# Designing a minibinder against a HotDog ACOT-type domain

The surface covered by the binder is a stretch of exposed β-strands, bordered by loops and a helix near the C-terminus. Small and hydrophobic side chains lie in its middle, with several arginines around the rim. It belongs to our target, a HotDog ACOT-type domain-containing protein from Chloroflexota.

Target sequence: MIEPAAKRVAKSAVVMSQLMLPSDANPWGNVHGGSIMKLVDSAAGVVAIRHCRTRVVTARMDEMSFLEPVFIGNVVTLKASVNDTGRTSLEVGVRVEAEDLRSGRTWHVGSAYLIFVSLDDDGKPVTVPPLLSETPDEQRRRLGARDRRTRRQR

Starting binder, 79 residues: SMSVEEATEAAMKKLEKNEPFMGVSDSGSEVFVIPESESNEVFVIVVSKEGKNTFKIIPASEVTEEKVFDVLKELLAQQ

Predicted complex (target, then binder):
Amino acid sequence: MIEPAAKRVAKSAVVMSQLMLPSDANPWGNVHGGSIMKLVDSAAGVVAIRHCRTRVVTARMDEMSFLEPVFIGNVVTLKASVNDTGRTSLEVGVRVEAEDLRSGRTWHVGSAYLIFVSLDDDGKPVTVPPLLSETPDEQRRRLGARDRRTRRQR
Amino acid sequence: SMSVEEATEAAMKKLEKNEPFMGVSDSGSEVFVIPESESNEVFVIVVSKEGKNTFKIIPASEVTEEKVFDVLKELLAQQ
């Protein structure tokens, strides 16, 4: 029997950036939350697949609160990494930042937490590789994921 | 392939055993009903043939055959 080694958080992490275009926004130039959430799901999916090396499906995505608006011409950057793993599921966190290109100002748009389930080729849930949390930030994010899980139980 | 009613019934039998259910709807969408003991929730997930992934959470305390049916019907309609 081959036991999978624990995988480092950094091995699956991704940083994705995209320029916000008129097609991403309403007629007044505010970027749709739905456009950003599509990018969030994509970035988190990349992380989940890299960690599991299986098919994954999204099982949970909390609605993200947008702390500040995003406009056409801003660059949105999504920083995603695995926070914690269960037996056949994992939580991926995504931090969303925006940048105004002329001023260089950046701001935190919001953070989202997604749960994915790993599936084999037959569509059955399968065990995910264990996670190795190495840095204080990674350990804090793992504790946060466990706190979120515990709060849902209450 | 299964109707919403058939998928609901089969999923409830699996949930009684704390086991995941997977099936294929009449439209060809994959249907998953997966208990998550750590959060005391049931994940309901539908993936279309085109790959559209829809999902909803049912708290374990709210799980009933009627609730599972309603959620499956809703998610399949979004396909």
């Amino acid at each position: 029997m081959i036991e999978p080694a624990a995988k480092r958080v950094a091995k699956s992490a991704v940083v994705m950036s995209q320029l916000m275009l008129p097609s991403d926004a309403n007629p007044w130039g505010n970027v749709h939350g739905g456009s950003i959430m599509k990018l969030v799901d994509s970035a988190a999916g990349v992380v989940a697949i890299r960690h599991c090396r299986t098919r994954v499906v999204t099982a949970r995505m909390d609605e993200m609160s947008f702390l500040e608006p995003v406009f056409i011409g801003n660059v949105v950057t999504l920083k995603a990494s695995v926070n914690d793993t269960g037996r056949t599921s994992l939580e991926v966190g995504v931090r969303v930042e925006a940048e105004d290109l002329r001023s260089g100002r950046t701001w935190h748009v919001g953070s989202a937490y997604l749960i994915f389930v790993s599936l084999d080729d037959d569509g059955k849930p399968v065990t995910v590789p264990p996670l190795l949390s190495e840095t204080p930030d990674e350990q804090r994010r793992r504790l946060g994921a466990r706190d979120r899980r515990t709060r849902r139980q209450r | 392939s299964m109707s919403v009613e058939e998928a609901t019934e089969a999923a409830m039998k699996k949930l009684e055993k704390n086991e995941p259910f997977m099936g294929v709807s009449d439209s060809g969408s994959e249907v998953f009903v997966i208990p998550e003991s750590e959060s005391n929730e049931v994940f309901v997930i539908v993936v279309s043939k085109e790959g559209k992934n829809t999902f909803k959470i049912i708290p374990a305390s709210e799980v009933t055959e009627e609730k599972v049916f309603d959620v499956l019907k809703e998610l399949l309609a979004q396909q």

Every structure and outcome here is a computational prediction, with no experimental test behind it. Each step mutates the best design so far and is compared with it.

## Step 1: Positions 32 and 38

Isoleucine in place of Phe32, with arginine in place of Glu38, is predicted to be very harmful. No reliable complex emerges, and we keep the starting design.

The binder's Phe32, on strand 2, rests against target Leu119 and Gly123, while its loop residue Glu38 forms a salt bridge with target Arg149. Lost packing and charge repulsion are both plausible causes, and this step cannot separate them.

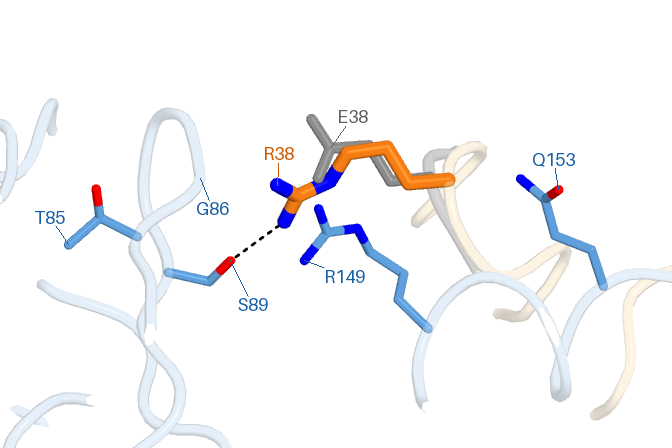
Arginine in place of Glu38 near target Arg149 and Gln153, with the old side chain gray, the new one orange and target residues blue. Here and below, any dashes link polar atoms that lie close in one sampled model; the discussion ignores those that don't recur across predictions.

## Step 2: Position 53

Glutamate in place of Asn53 scores above the starting design and is carried forward.

On binder strand 4, asparagine lies against target Thr58 and hydrogen-bonds to its backbone. Glutamate also hydrogen-bonds to Thr58, but brings a negative charge close to target Asp41. A carboxylate is a good acceptor for a threonine hydroxyl, which may outweigh the repulsion.

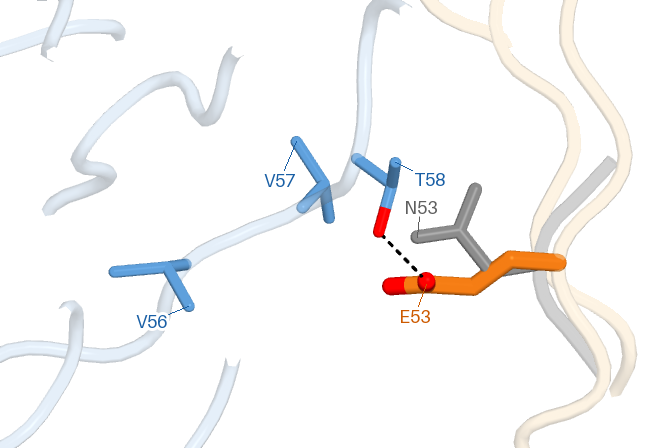
Glutamate in place of Asn53, beside target Val56, Val57 and Thr58.

## Step 3: Position 22

Arginine in place of Met22 is predicted to be helpful, and we keep it.

Methionine, on binder strand 1, only grazes target Gly123. The longer arginine settles against this loop residue, so the gain may come from added packing.

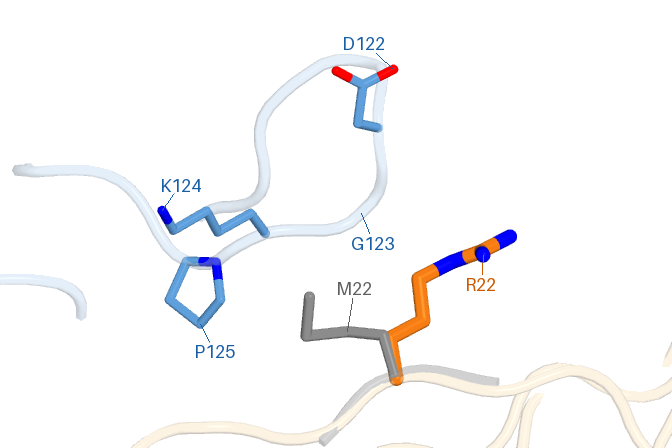
Arginine in place of Met22, by the target loop from Asp122 to Pro125.

## Step 4: Position 45

With leucine in place of Ile45, the design scores far below the best so far and is discarded.

The isoleucine, on binder strand 3, covers target Val57, Thr58 and Ala59; with leucine, the model cannot place the binder reliably. Both are equally large, so shape probably matters. Isoleucine's β-branch also suits a strand.

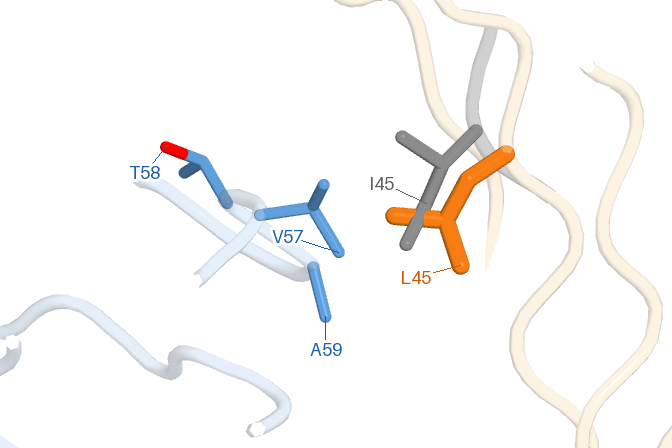
Leucine in place of Ile45, facing target Val57, Thr58 and Ala59.

## Step 5: Position 38

Methionine in place of Glu38 underperforms in silico, so glutamate stays.

The binder's glutamate pairs with target Arg149 and has a backbone hydrogen bond with target Gln153. Methionine gives up both and leans on target Gly86, apparently a poor trade at this polar rim.

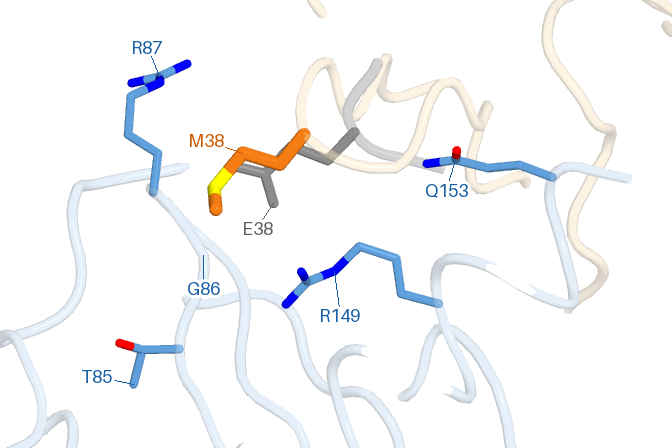
Methionine in place of Glu38, among target Gly86, Arg149 and Gln153.

## Step 6: Positions 36 and 43

Alanine in place of Glu36 and valine in place of Phe43 are together predicted to be very harmful. The binder's placement becomes uncertain, and neither is kept.

Binder Glu36 just brushes target Ser89, whereas Phe43, on strand 3, fills a hydrophobic patch formed by target Ala59, Ile115 and Val117. Valine probably leaves a gap there, although the pairing prevents a firm attribution.

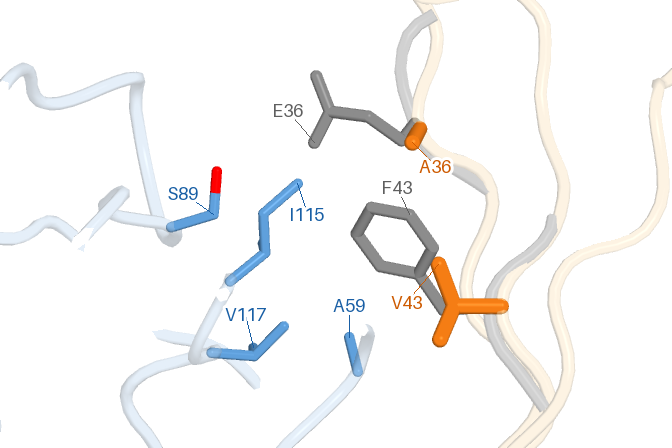
Valine in place of Phe43 and alanine in place of Glu36, laid onto the earlier pose by target Ala59, Ser89, Ile115 and Val117.

## Step 7: Positions 30 and 53

Tyrosine in place of Glu30, with tryptophan in place of Glu53, underperforms badly in silico. We drop this variant, which has no dependable docked arrangement.

Binder Glu30, on strand 2, forms a salt bridge with target Arg55, and binder Glu53 hydrogen-bonds to target Thr58. Bulky aromatics cannot readily take over these carboxylate roles, and either change could be responsible.

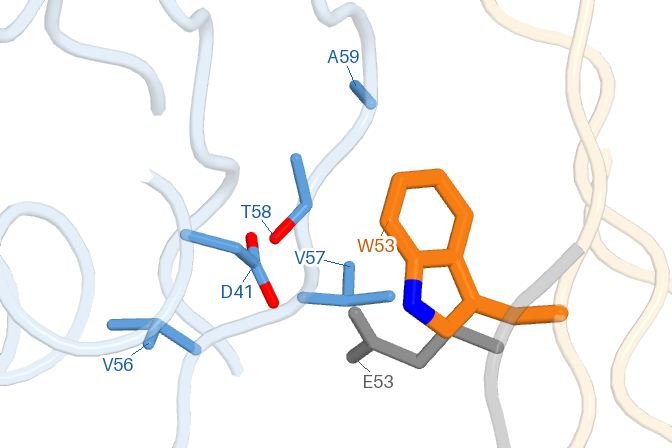
Tryptophan in place of Glu53, near target Asp41, Val57 and Thr58.

## Step 8: Positions 57 and 69

Alanine in place of Ile57, with tyrosine in place of Phe69, outperforms the best design so far in silico. Both are carried forward.

Binder position 57, on strand 4, touches target Arg60 before and after, and position 69, in helix 2, has no persistent contact either way. Elsewhere, binder Glu38 gains contact with target Gly86 and binder Glu53 nears target Asp41. Binder Glu41 loses its salt bridge to target Arg152, and binder Ile45 leaves target Thr58. These shifts do not explain the gain, and neither mutation can be credited alone.

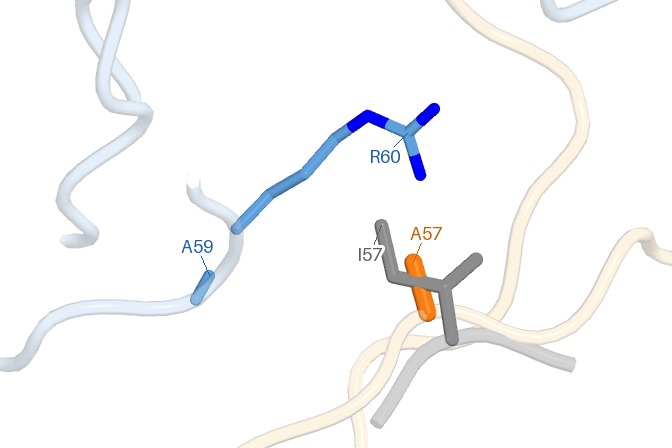
Alanine in place of Ile57, next to target Ala59 and Arg60.

## Step 9: Positions 20 and 55

Phenylalanine in place of Pro20, with histidine in place of Phe55, scores below the best design so far and is set aside.

In its binder loop, Phe20 keeps the contact with target Pro125 and adds Lys124. His55, on strand 4, covers the same target residues as before, Thr58 through Met61. A more polar ring may suit that stretch less well, or the loop may miss its rigid proline; contacts alone cannot decide.

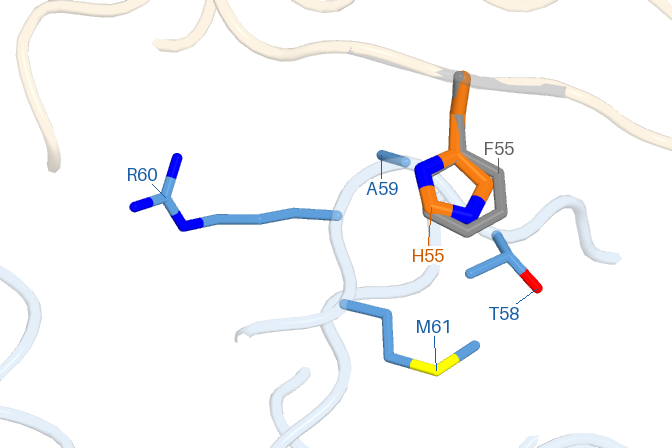
Histidine in place of Phe55, over target Thr58 to Met61.

## Step 10: Position 41

Arginine in place of the binder's Glu41 is predicted to be very harmful, and we reject it.

This strand 3 glutamate forms a salt bridge with target Arg60 and lies against target Arg152. The variant yields no trustworthy complex, probably because it puts a positive charge beside these arginines.

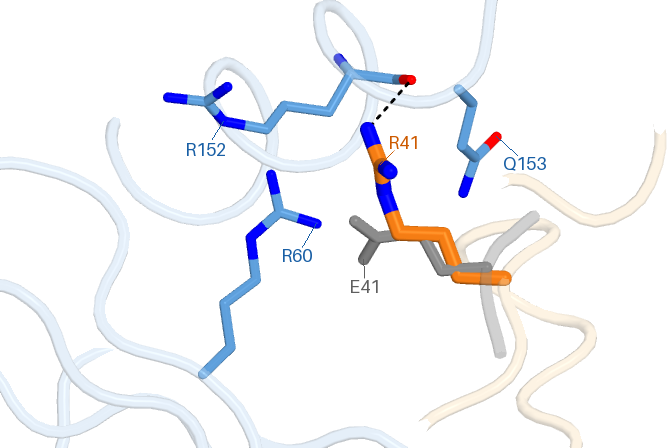
Arginine in place of binder Glu41, near target Arg60 and Arg152.

## Step 11: Position 53

Arginine in place of Glu53 underperforms in silico, so we retain glutamate.

The binder's arginine turns the repulsion from target Asp41 into a salt bridge, but loses the hydrogen bonds to target Thr58. As in step 2, bonding to Thr58 seems to count for more than the neighbouring charge.

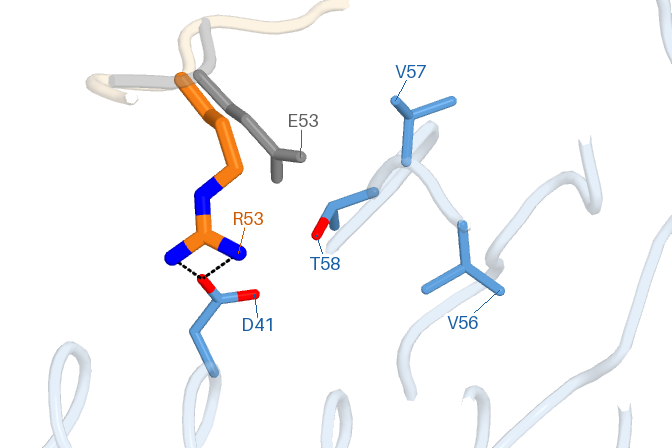
Arginine in place of Glu53, with target Asp41 and Thr58.

## Step 12: Positions 30 and 34

Glutamine in place of Glu30, with methionine in place of Ile34, scores far below the best design so far. Neither is kept.

Binder Gln30 reduces the salt bridge with target Arg55 to a hydrogen bond. Met34, also on strand 2, keeps target Pro125 and adds Val117, while binder Arg22 gains a hydrogen bond to the backbone of target Asp122. Despite these extra contacts, the lost charge or the lost β-branch may be costly.

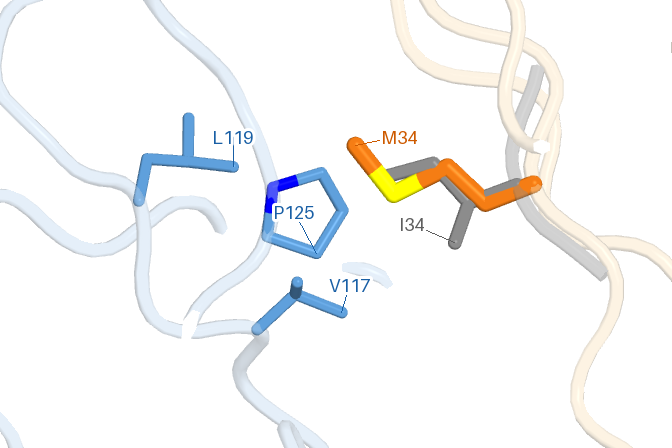
Methionine in place of Ile34, beside target Val117, Leu119 and Pro125.

## Step 13: Positions 39 and 41

Glycine in place of Ser39, with methionine in place of binder Glu41, is predicted to be harmful and is not adopted.

Binder Ser39 lies against target Arg152 and shares a backbone hydrogen bond with target Gln153; glycine holds neither contact. Met41 still touches Arg152 but loses the salt bridge to target Arg60. Nearby, binder Glu36 and Glu38 lose hydrogen bonds while Asn40 gains one, suggesting that the loop rearranges. Either mutation could contribute.

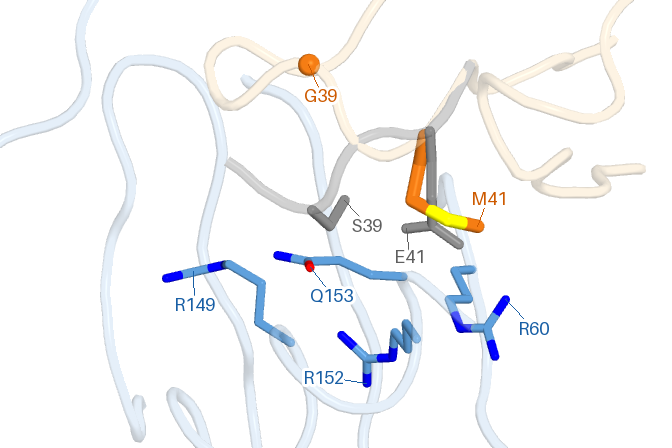
Methionine in place of binder Glu41 and glycine in place of Ser39, near target Arg60, Arg152 and Gln153.

## Step 14: Position 34

Glutamate in place of Ile34 underperforms severely in silico, and isoleucine stays.

The binder's isoleucine sits against target Pro125. With glutamate there is no convincing docked structure, plausibly because a charge is poorly accommodated on this nonpolar surface.

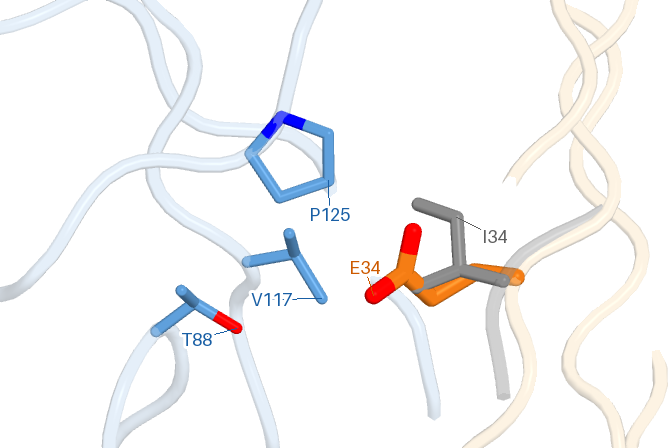
Glutamate in place of Ile34, near target Thr88, Val117 and Pro125.

## Step 15: Position 38

Aspartate in place of Glu38 is predicted to be harmless, scoring about level with the best design so far, which we keep.

The shorter binder side chain trades contact with target Gly86 for Arg149, and the backbone hydrogen bond with target Gln153 survives. Set beside step 5, this suggests that acidity matters more than length.

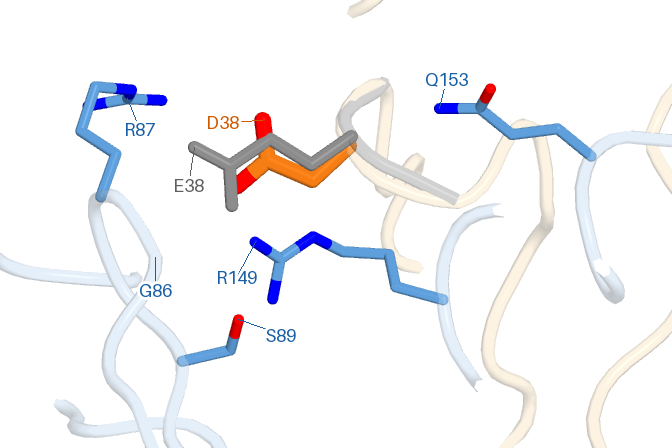
Aspartate in place of Glu38, among target Gly86, Arg149 and Gln153.

## Step 16: Positions 38 and 43

With isoleucine in place of Glu38 and valine in place of Phe43, the design scores far below the best so far and is discarded.

The model cannot settle on a complex. The binder gives up both its acid near target Gln153 and its ring on target Ala59, Ile115 and Val117. Valine at 43 also features in step 6, which makes it a suspect, though it is never tested alone.

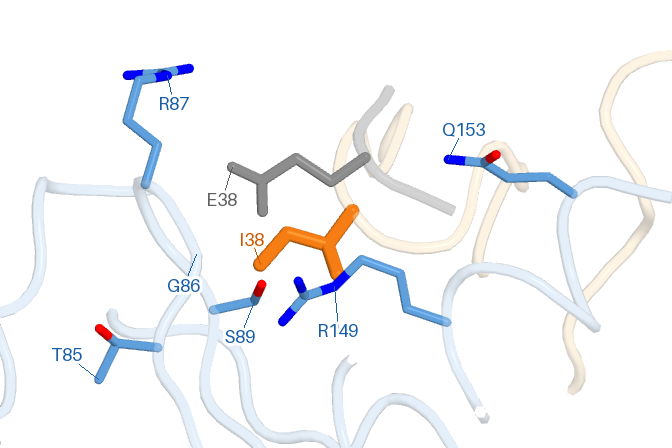
Isoleucine in place of Glu38, laid onto the earlier pose near target Gly86, Arg149 and Gln153.

## What the predictions favor

The best design overall comes from step 8 and carries Arg22, Glu53, Ala57 and Tyr69. It scores far above the start, and its interface is predicted with confidence.

Final sequence: SMSVEEATEAAMKKLEKNEPFRGVSDSGSEVFVIPESESNEVFVIVVSKEGKETFKAIPASEVTEEKVYDVLKELLAQQ

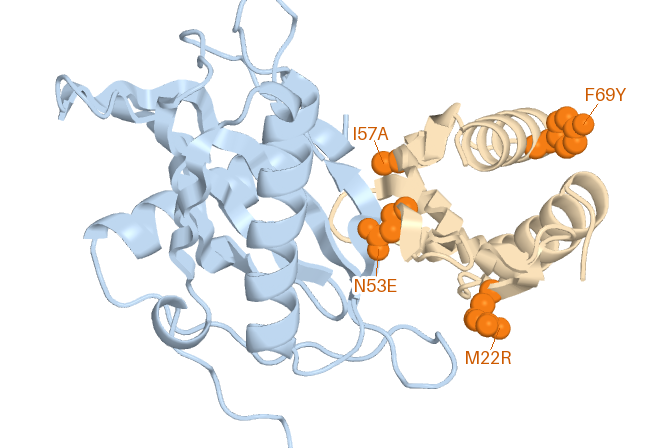
The final complex, with the target pale blue, the binder pale orange and side chains that differ from the start as orange spheres.

At the centre, the predictions favor closely fitting hydrophobic side chains. Binder Ile45 belongs over target Val57 and Ala59, and binder Ile34 on target Pro125. Binder Phe32, Phe43 and Phe55 also appear to carry the interface, though that evidence comes only from paired mutations.

At the rim, they favor acids: binder Glu41 at target Arg60, glutamate or aspartate at binder position 38 near target Arg149, and probably binder Glu30 at target Arg55. Binder Glu53 is preferred for hydrogen bonding to target Thr58, and binder Arg22 against target Gly123.

The predictions argue against a positive charge facing the target's arginines, an acid on its nonpolar patch, and reshaping or shrinking the central side chains. They also warn against trading the hydrogen bonds to target Thr58 for a salt bridge to target Asp41.